# Shaping a minibinder against a Sphaerobacter DUF421 protein

The target is a DUF421 domain-containing protein from Sphaerobacter, possibly just one domain of it: MLEQRPYTPQELLAWCRLTGLTLVGLALAYVREREGGIDGFIDYAAARLGETWGAMGTPGVEASTLLLQLSAEALGGDVHSRAMTAEEGEIVISDLPGDGLPEALEDRFDMTVTVDDILGVAGVSREEMNRLYDVLGGIVTGAGYAYAREPEGSEQRLTVRA

The starting design is a 66-residue minibinder: SEEEKEQVLRARQAFANGILLSDDPDKKITVRLTVAGKDYEISAIVGDKESIKKAGQAFAKIFNSV

The two are predicted to dock like this:
């Protein structure tokens, strides 16, 4: 039976993330096909984000790590842990899309949607989608800090270094 | 508090996106923020790098105060 009640904020967020990540994935697939890879786009996008945030100056490692976390969560990553010192921040976060995205839609529609279904529609690999974290890394490098991402199983470790 | 720090950073993010998405270098971007019982208004001109730097400093000051 199809429900006709308004979406909860969580359901609406899941819808926005599903739609947004699918459209971005399609754009990445298009770029890959025409340019032989997505590195040029990732570098361009990271640089564009970094310009404005760099002009605003460095807010410190704590603020940069929190900005990275908030941006990654908005994109759909599920943060598993965060650690910060004055010199280094670390975020361990899910692959994109995060596990919670399909769950919210399953609850509403009593159906199963997997991460592989989303990637399949977009025509991109999991690692290609995870490169979107590197776009957000422009926030960190634009602030004058070092950014790194290291895959660890089904998680991604993002770091901020002074 | 961390919740207040995050509120400041979300306002900073909205401000930065406003600057990034504007194609008019003379446009003024303004963000209003209420945190810890105080009201703030932070502005910059899109094409004016010094005003953007000053806005960033204002956000950093608020962030460190909460």
């Amino acid at each position: 039976m199809l429900e006709q009640r308004p979406y909860t904020p969580q359901e609406l967020l899941a819808w926005c993330r599903l739609t947004g990540l699918t459209l971005v994935g399609l754009a990445l697939a298009y770029v890959r096909e025409r340019e032989g890879g997505i590195d040029g786009f990732i570098d361009y996008a990271a640089a564009r984000l970094g310009e404005t945030w760099g002009a605003m100056g460095t807010p410190g490692v704590e603020a940069s790590t929190l900005l990275l976390q908030l941006s990654a969560e908005a994109l759909g990553g599920d943060v598993h842990s965060r650690a910060m010192t004055a010199e280094e921040g670390e975020i361990v976060i899910s692959d994109l899309p995060g596990d919670g995205l399909p769950e919210a839609l399953e609850d509403r529609f009593d159906m199963t949607v997997t991460v592989d279904d989303i990637l399949g529609v977009a025509g991109v690999s999991r690692e290609e989608m995870n490169r979107l974290y590197d776009v957000l890394g422009g926030i960190v490098t634009g602030a004058g800090y070092a950014y790194a991402r290291e895959p660890e199983g089904s998680e991604q470790r993002l770091t901020v270094r002074a | 508090s961390e919740e207040e720090k995050e509120q400041v950073l979300r306002a900073r993010q909205a401000f930065a996106n406003g600057i990034l998405l504007s194609d008019d270098p003379d446009k003024k971007i303004t963000v209003r923020l209420t945190v810890a019982g105080k009201d703030y208004e932070i502005s910059a001109i899109v094409g004016d790098k010094e005003s953007i730097k000053k806005a960033g400093q204002a956000f950093a000051k608020i962030f460190n105060s909460v």

The site is mostly helical. One target stretch presents T52, W53, A55 and M56, a loop runs from G57 to P59, and another helical stretch presents E62, A63, L66, L67, L70 and S71. The binder lays its first helix across this surface, with E2 forming a salt bridge to target R82, while its second helix contributes I52, F59 and F63.

All structures and binding effects here come from model predictions, not experiments. Each variant is built on the current lead and compared with it.

## Around the target's M56

With N17→Q + G56→V, predicted binding is far weaker than for the starting design. Binder N17 originally grazes target W53, and binder G56 grazes target M56. The variant cannot be placed reliably on the target. A branched valine may not fit where glycine sits, though either replacement could be responsible.

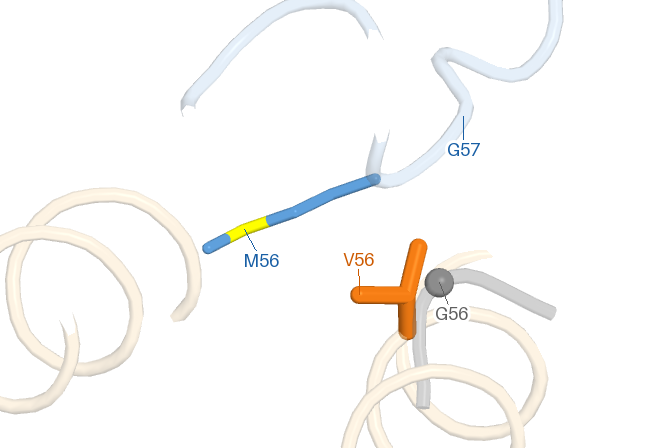
G56→V beside target M56 and G57, with the old side chain in gray, the new one in orange and target residues in blue. These views use one predicted model apiece and draw its polar contacts as dashes; only those that persist from model to model count as bonds in the text.

R12→M + I19→Y + F59→K ranks far lower, and its binding mode is uncertain. Three contacting residues change together: R12 lies against target M56 and L67 and hydrogen-bonds to the G57 backbone, I19 rests on target T52, and F59 meets target M56. Putting a charged lysine beside that nonpolar methionine is one plausible cost.

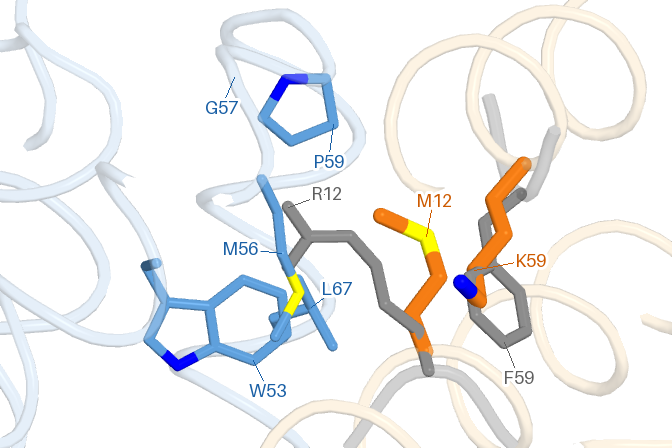
R12→M and F59→K with target W53, M56, G57, P59 and L67.

R12→M + K61→E ranks higher and becomes the current lead. M12 gives up arginine's hydrogen bond and settles against target W53 and M56, while binder A60 gains contact with target P59. A flexible, uncharged side chain plausibly suits this greasy patch. Position 61 stays clear of the target, although an indirect contribution is possible. The result also suggests that the previous variant's trouble came from I19→Y or F59→K.

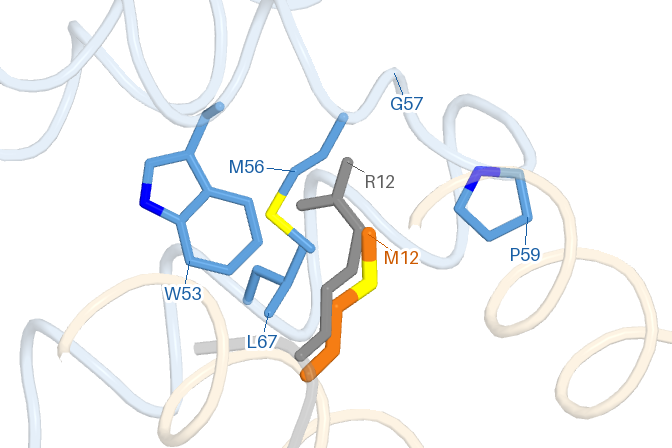
R12→M with target W53, M56, G57, P59 and L67.

K5→Y + G56→I is expected to hurt binding badly, and no dependable complex emerges. Binder K5 had lain against target E62, where a positive charge is a natural partner. Losing it may matter, but this is also another branched side chain in the glycine's place.

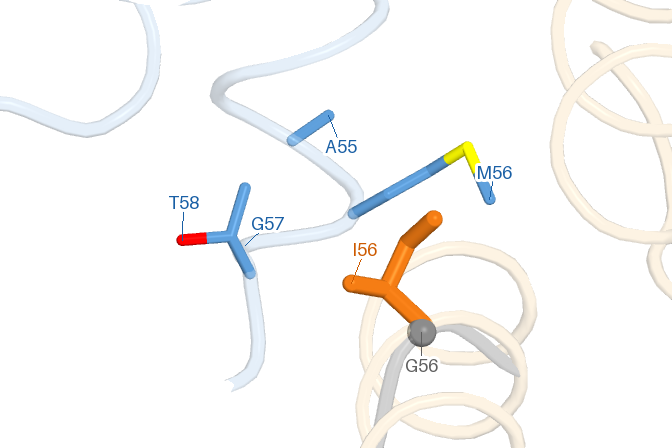
G56→I, laid onto the earlier design's pose, with target A55, M56, G57 and T58.

## The flanks and middle of the site

For L20→Q + F63→R, predicted binding is much weaker. Binder Q20 gains a hydrogen bond to the target's L49 backbone and contact with T52. However, the F63 ring had covered target P59, E62, A63 and L66, and arginine only skims P59 and A63. The salt bridge to R82 also goes, as do binder Q13's contacts with W53 and L67. The new hydrogen bond seems poor compensation for so much lost packing.

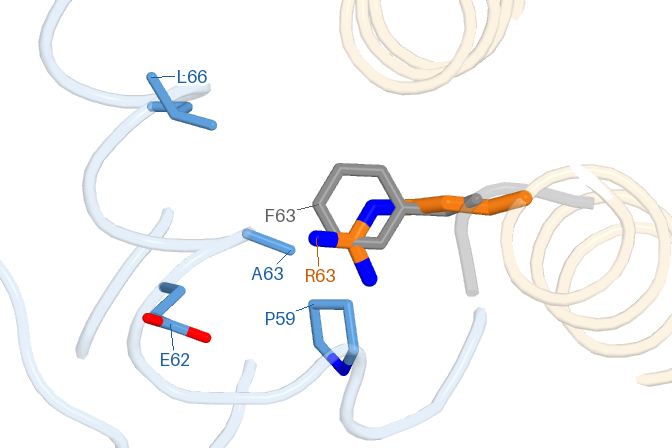
F63→R with target P59, E62, A63 and L66.

M12→R + G18→A + I52→P ranks lower. Arginine recovers its hydrogen bond to target G57 but leaves W53. In the binder's second helix, proline only brushes target A55 and M56, which isoleucine had covered, and it may strain the helix too. Position 18 remains off the interface, so the other two replacements are the likelier causes.

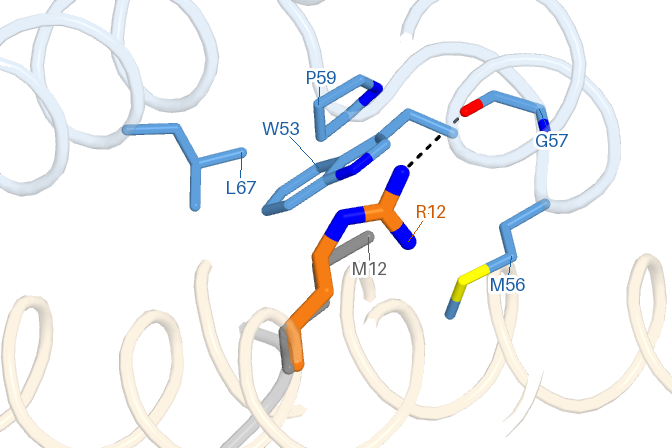
M12→R with target W53, M56, G57, P59 and L67.

Q13→R + K53→E leaves predicted binding about the same, so the lead stays. Binder R13 keeps the hydrogen bond to target S71 and adds one to the L70 backbone, but loses glutamine's contacts with W53 and L67. Binder E53 moves against target A55. Gains and losses may simply cancel.

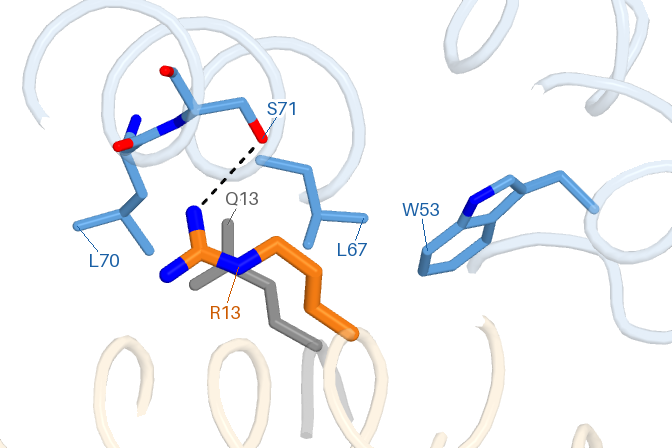
Q13→R with target W53, L67, L70 and S71.

M12→Y + K49→P is predicted to impair binding. Tyrosine looks attractive, reaching target W53, M56 and L67 and hydrogen-bonding to the G57 backbone, although binder F59 loses touch with M56. Binder position 49 makes no lasting target contact in either form. The ring may crowd its neighbors, or proline may disturb the second helix; the contacts do not settle which.

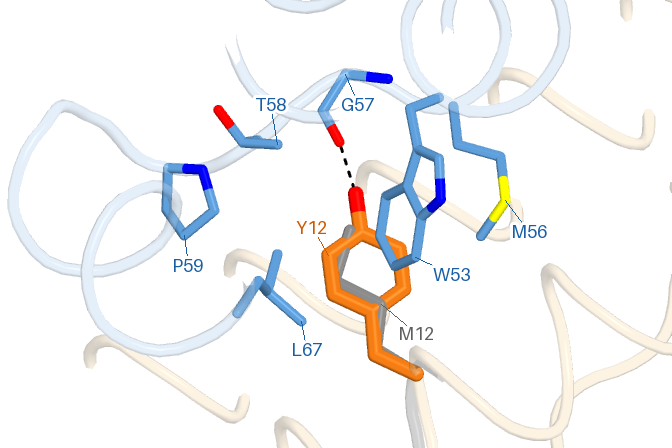
M12→Y with target W53, M56, G57, T58, P59 and L67.

A16→I + L20→V also ranks lower. Binder I16 extends alanine's contact with target W53 to T52 and M56, and V20 meets T52. Meanwhile, binder R10 leaves L70, I19 leaves T52, and Q13 loses its hydrogen bond to S71. Losses spread along the helix suggest that extra bulk at position 16 nudges it out of place.

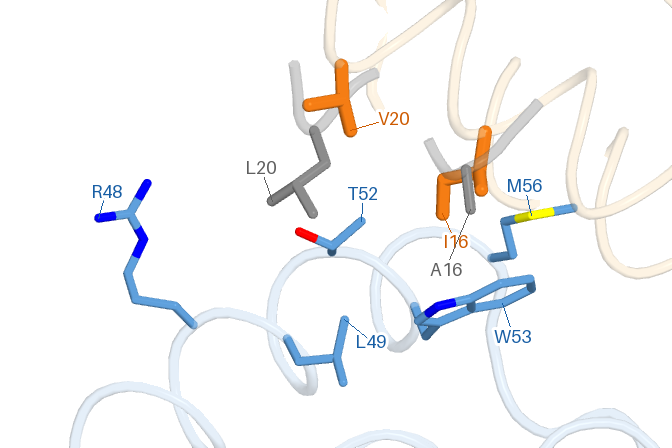
A16→I and L20→V with target R48, L49, T52, W53 and M56.

With R10→S + G56→R + A60→F, predicted binding is far weaker and the complex is too uncertain to interpret. The variant shortens a side chain that rests on target L70 and enlarges two tiny residues facing target M56 and P59. Crowding along the binder's second helix is a reasonable guess.

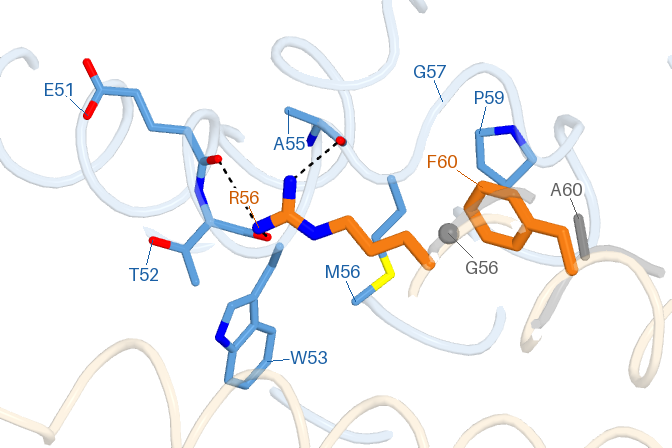
G56→R and A60→F with target E51, T52, W53, A55, M56, G57 and P59.

## Along the target's leucines

R10→L + Q13→Y is expected to hurt binding. Leucine preserves the contact with target L70. Tyrosine still meets target W53 and hydrogen-bonds to S71, but drops glutamine's contacts with L67 and L70. A rigid ring may follow this surface less well than slender glutamine.

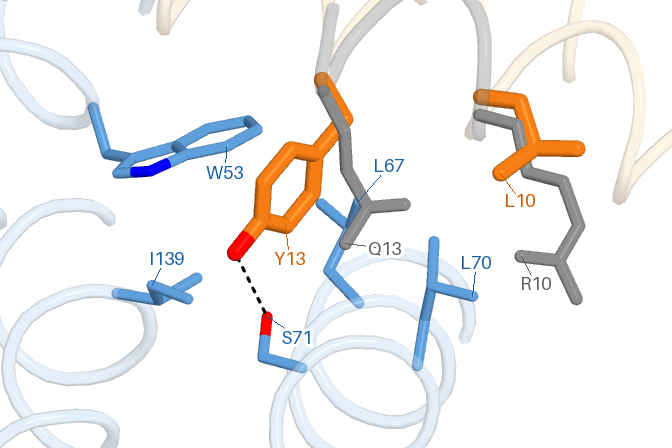
Q13→Y and R10→L with target W53, L67, L70, S71 and I139.

E6→Q + L9→I + A60→D ranks lower. Binder Q6 remains peripheral, and I9 keeps leucine's contacts with target A63, L66 and L67 while adding L70. But binder R10 loses L70, M12 loses M56, and D60 only grazes target P59 and G60. Isoleucine's branching may shift the first helix, and aspartate is a poor chemical match for a proline ring.

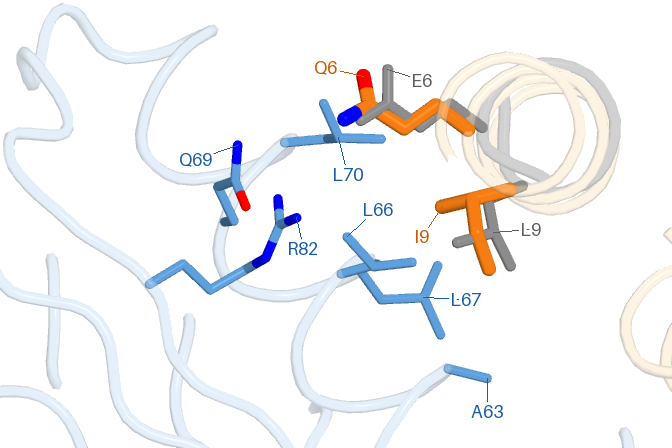
L9→I and E6→Q with target A63, L66, L67, Q69, L70 and R82.

Predicted binding is weaker with Q13→V + I19→T + A60→K. Valine retains only target W53 and cannot hydrogen-bond to S71, while threonine makes little contact with target T52. Binder K60 stretches along the target's G57–P59 loop, but that apparently does not offset the thinner contact along the first helix.

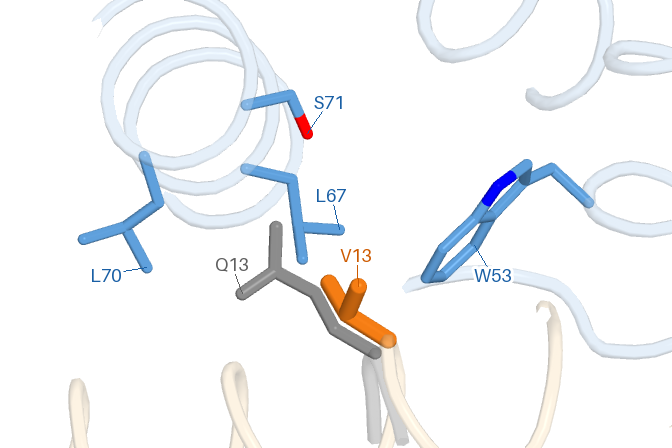
Q13→V with target W53, L67, L70 and S71.

## From the target's T52 to L66

L20→I + G56→A ranks far lower, despite its modest chemistry. Binder I20 now leans on target T52 and A56 presses against target M56, while binder F59 loses M56 and F63 loses E62. Together with the valine, isoleucine and arginine variants, this suggests that even a methyl group at position 56 can displace the second helix.

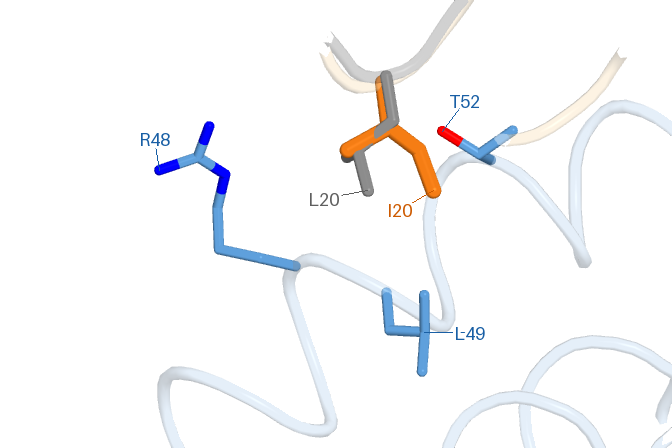
L20→I with target R48, L49 and T52.

F15→V + K53→R is predicted to improve binding and becomes the current lead, keeping M12 and E61. Valine touches target M56 as phenylalanine did, and arginine, like lysine, only skirts target A55 and M56. Binder F59 actually loses its M56 contact. The contacts do not explain the gain, though they suggest that position 15 can do without a large ring.

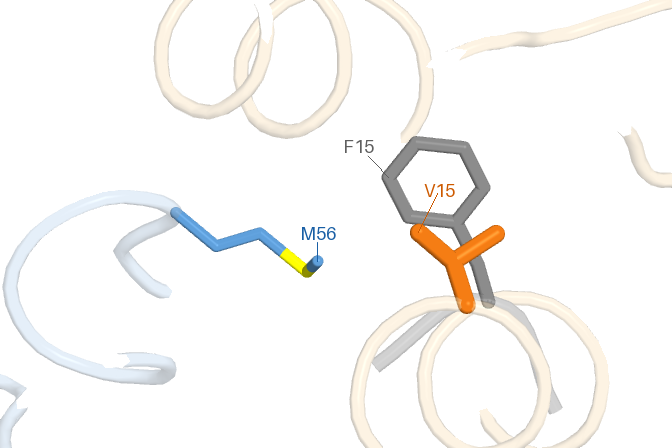
F15→V beside target M56.

L9→M + G56→F gives far weaker predicted binding, with no trustworthy placement on the target. Methionine replaces a leucine nestled among target A63, L66 and L67, which could cost some fit. The stronger suspect is the ring at binder position 56, given how the smaller side chains fared there.

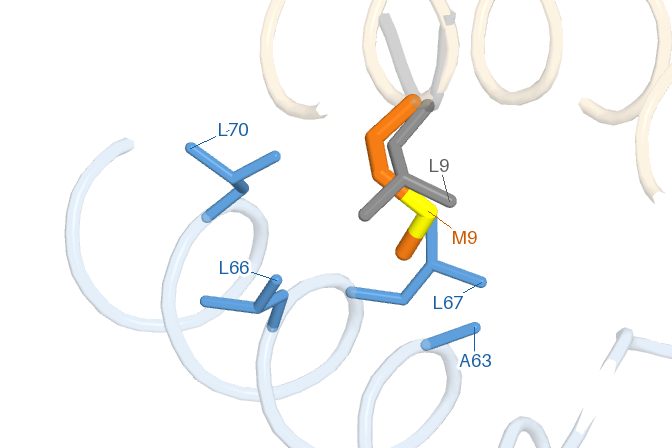
L9→M, laid onto the earlier design's pose, with target A63, L66, L67 and L70.

R10→K + F63→L ranks lower. Lysine still lies against target L70, but leucine keeps only P59 of the ring's partners, losing target E62 and A63. Binder L9 also loses A63, while F59 regains M56. Being nonpolar appears insufficient at position 63, where phenylalanine's breadth probably matters.

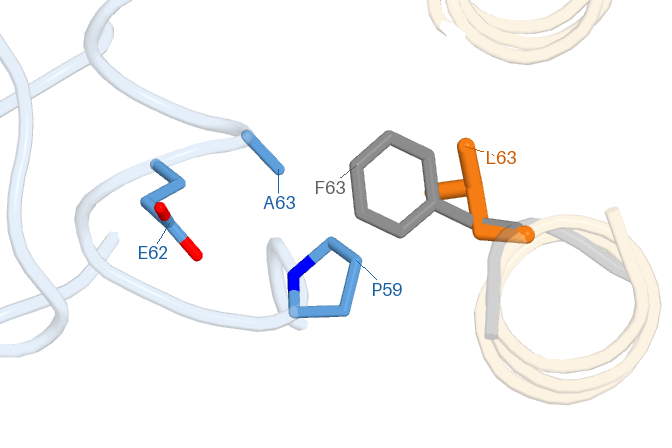
F63→L with target P59, E62 and A63.

I19→L + F63→S is predicted to impair binding severely. Leucine maintains the contact with target T52, whereas serine no longer engages the target. Binder E6 gains a salt bridge to R82 and L20 gains contacts with L49 and T52, yet these seem unable to make up for the missing ring.

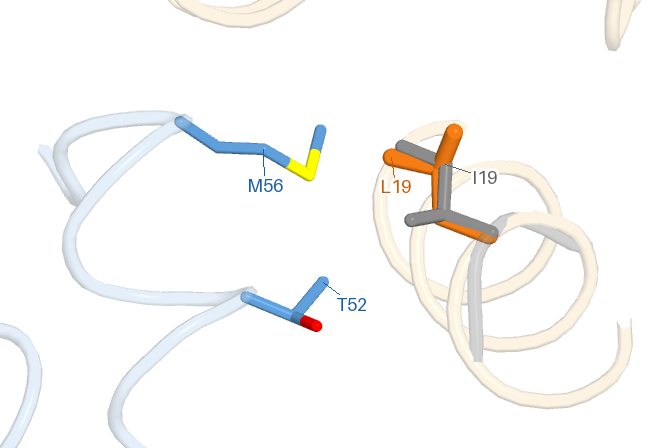
I19→L with target T52 and M56.

E4→K + E6→L + K38→R ranks higher and becomes the current lead. Where binder E6 only brushed target L66, L70 and R82, L6 sits firmly against both leucines, and binder Q13 picks up contact with L70. Positions 4 and 38 stay away from the target. Extending the nonpolar face is the likeliest explanation, although the three replacements are not separated.

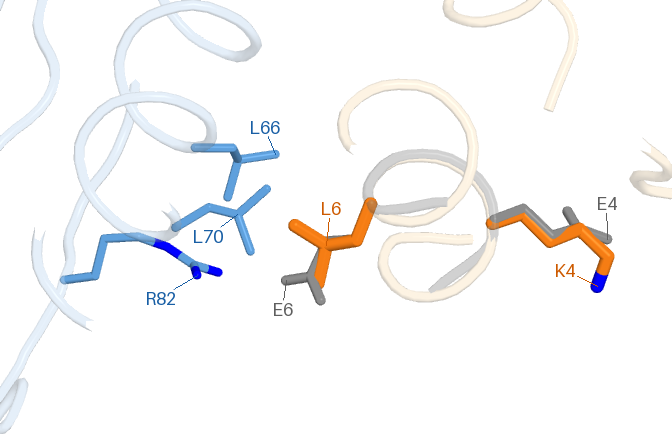
E6→L and E4→K with target L66, L70 and R82.

## The interface as a whole

That lead is the best design overall: SEEKKLQVLRAMQAVANGILLSDDPDKKITVRLTVAGRDYEISAIVGDKESIRKAGQAFAEIFNSV

It carries E4→K + E6→L + R12→M + F15→V + K38→R + K53→R + K61→E. Its predicted binding is far stronger than the starting design's, and its interface is modelled with confidence.

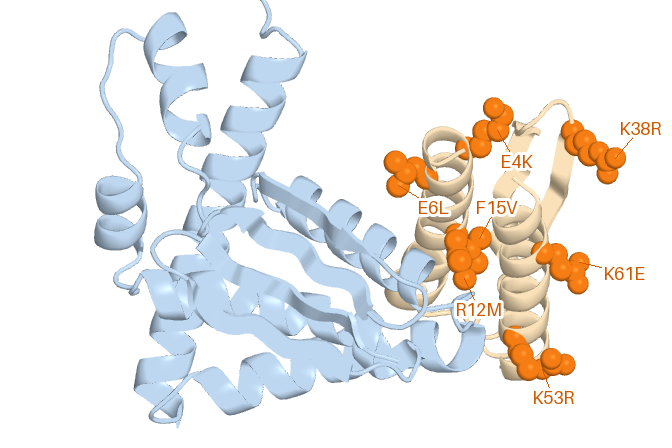
The final complex, with the target in pale blue, the binder in pale orange and side chains that differ from the start as orange spheres.

The predictions favor a largely nonpolar face on the binder's first helix: leucines at 6 and 9 against the target's leucine-rich stretch, methionine at 12 against W53 and M56, valine at 15, a small alanine at 16 and isoleucine at 19 against T52. Glutamine at 13 combines packing with a hydrogen bond to target S71, and arginine there fares about as well. At the edge, the best design keeps E2 paired with target R82 and R10 against L70.

On the second helix, the predictions favor isoleucine at 52, alanine at 60 and, most consistently, glycine at 56 and phenylalanine at 63. Every variant that adds a side chain at 56 ranks far lower, and every one that removes the ring at 63 ranks lower or far lower, though each carries other replacements too. The predictions also argue against prolines in this helix, and against extra bulk or hydrogen bonds that come at the expense of existing packing.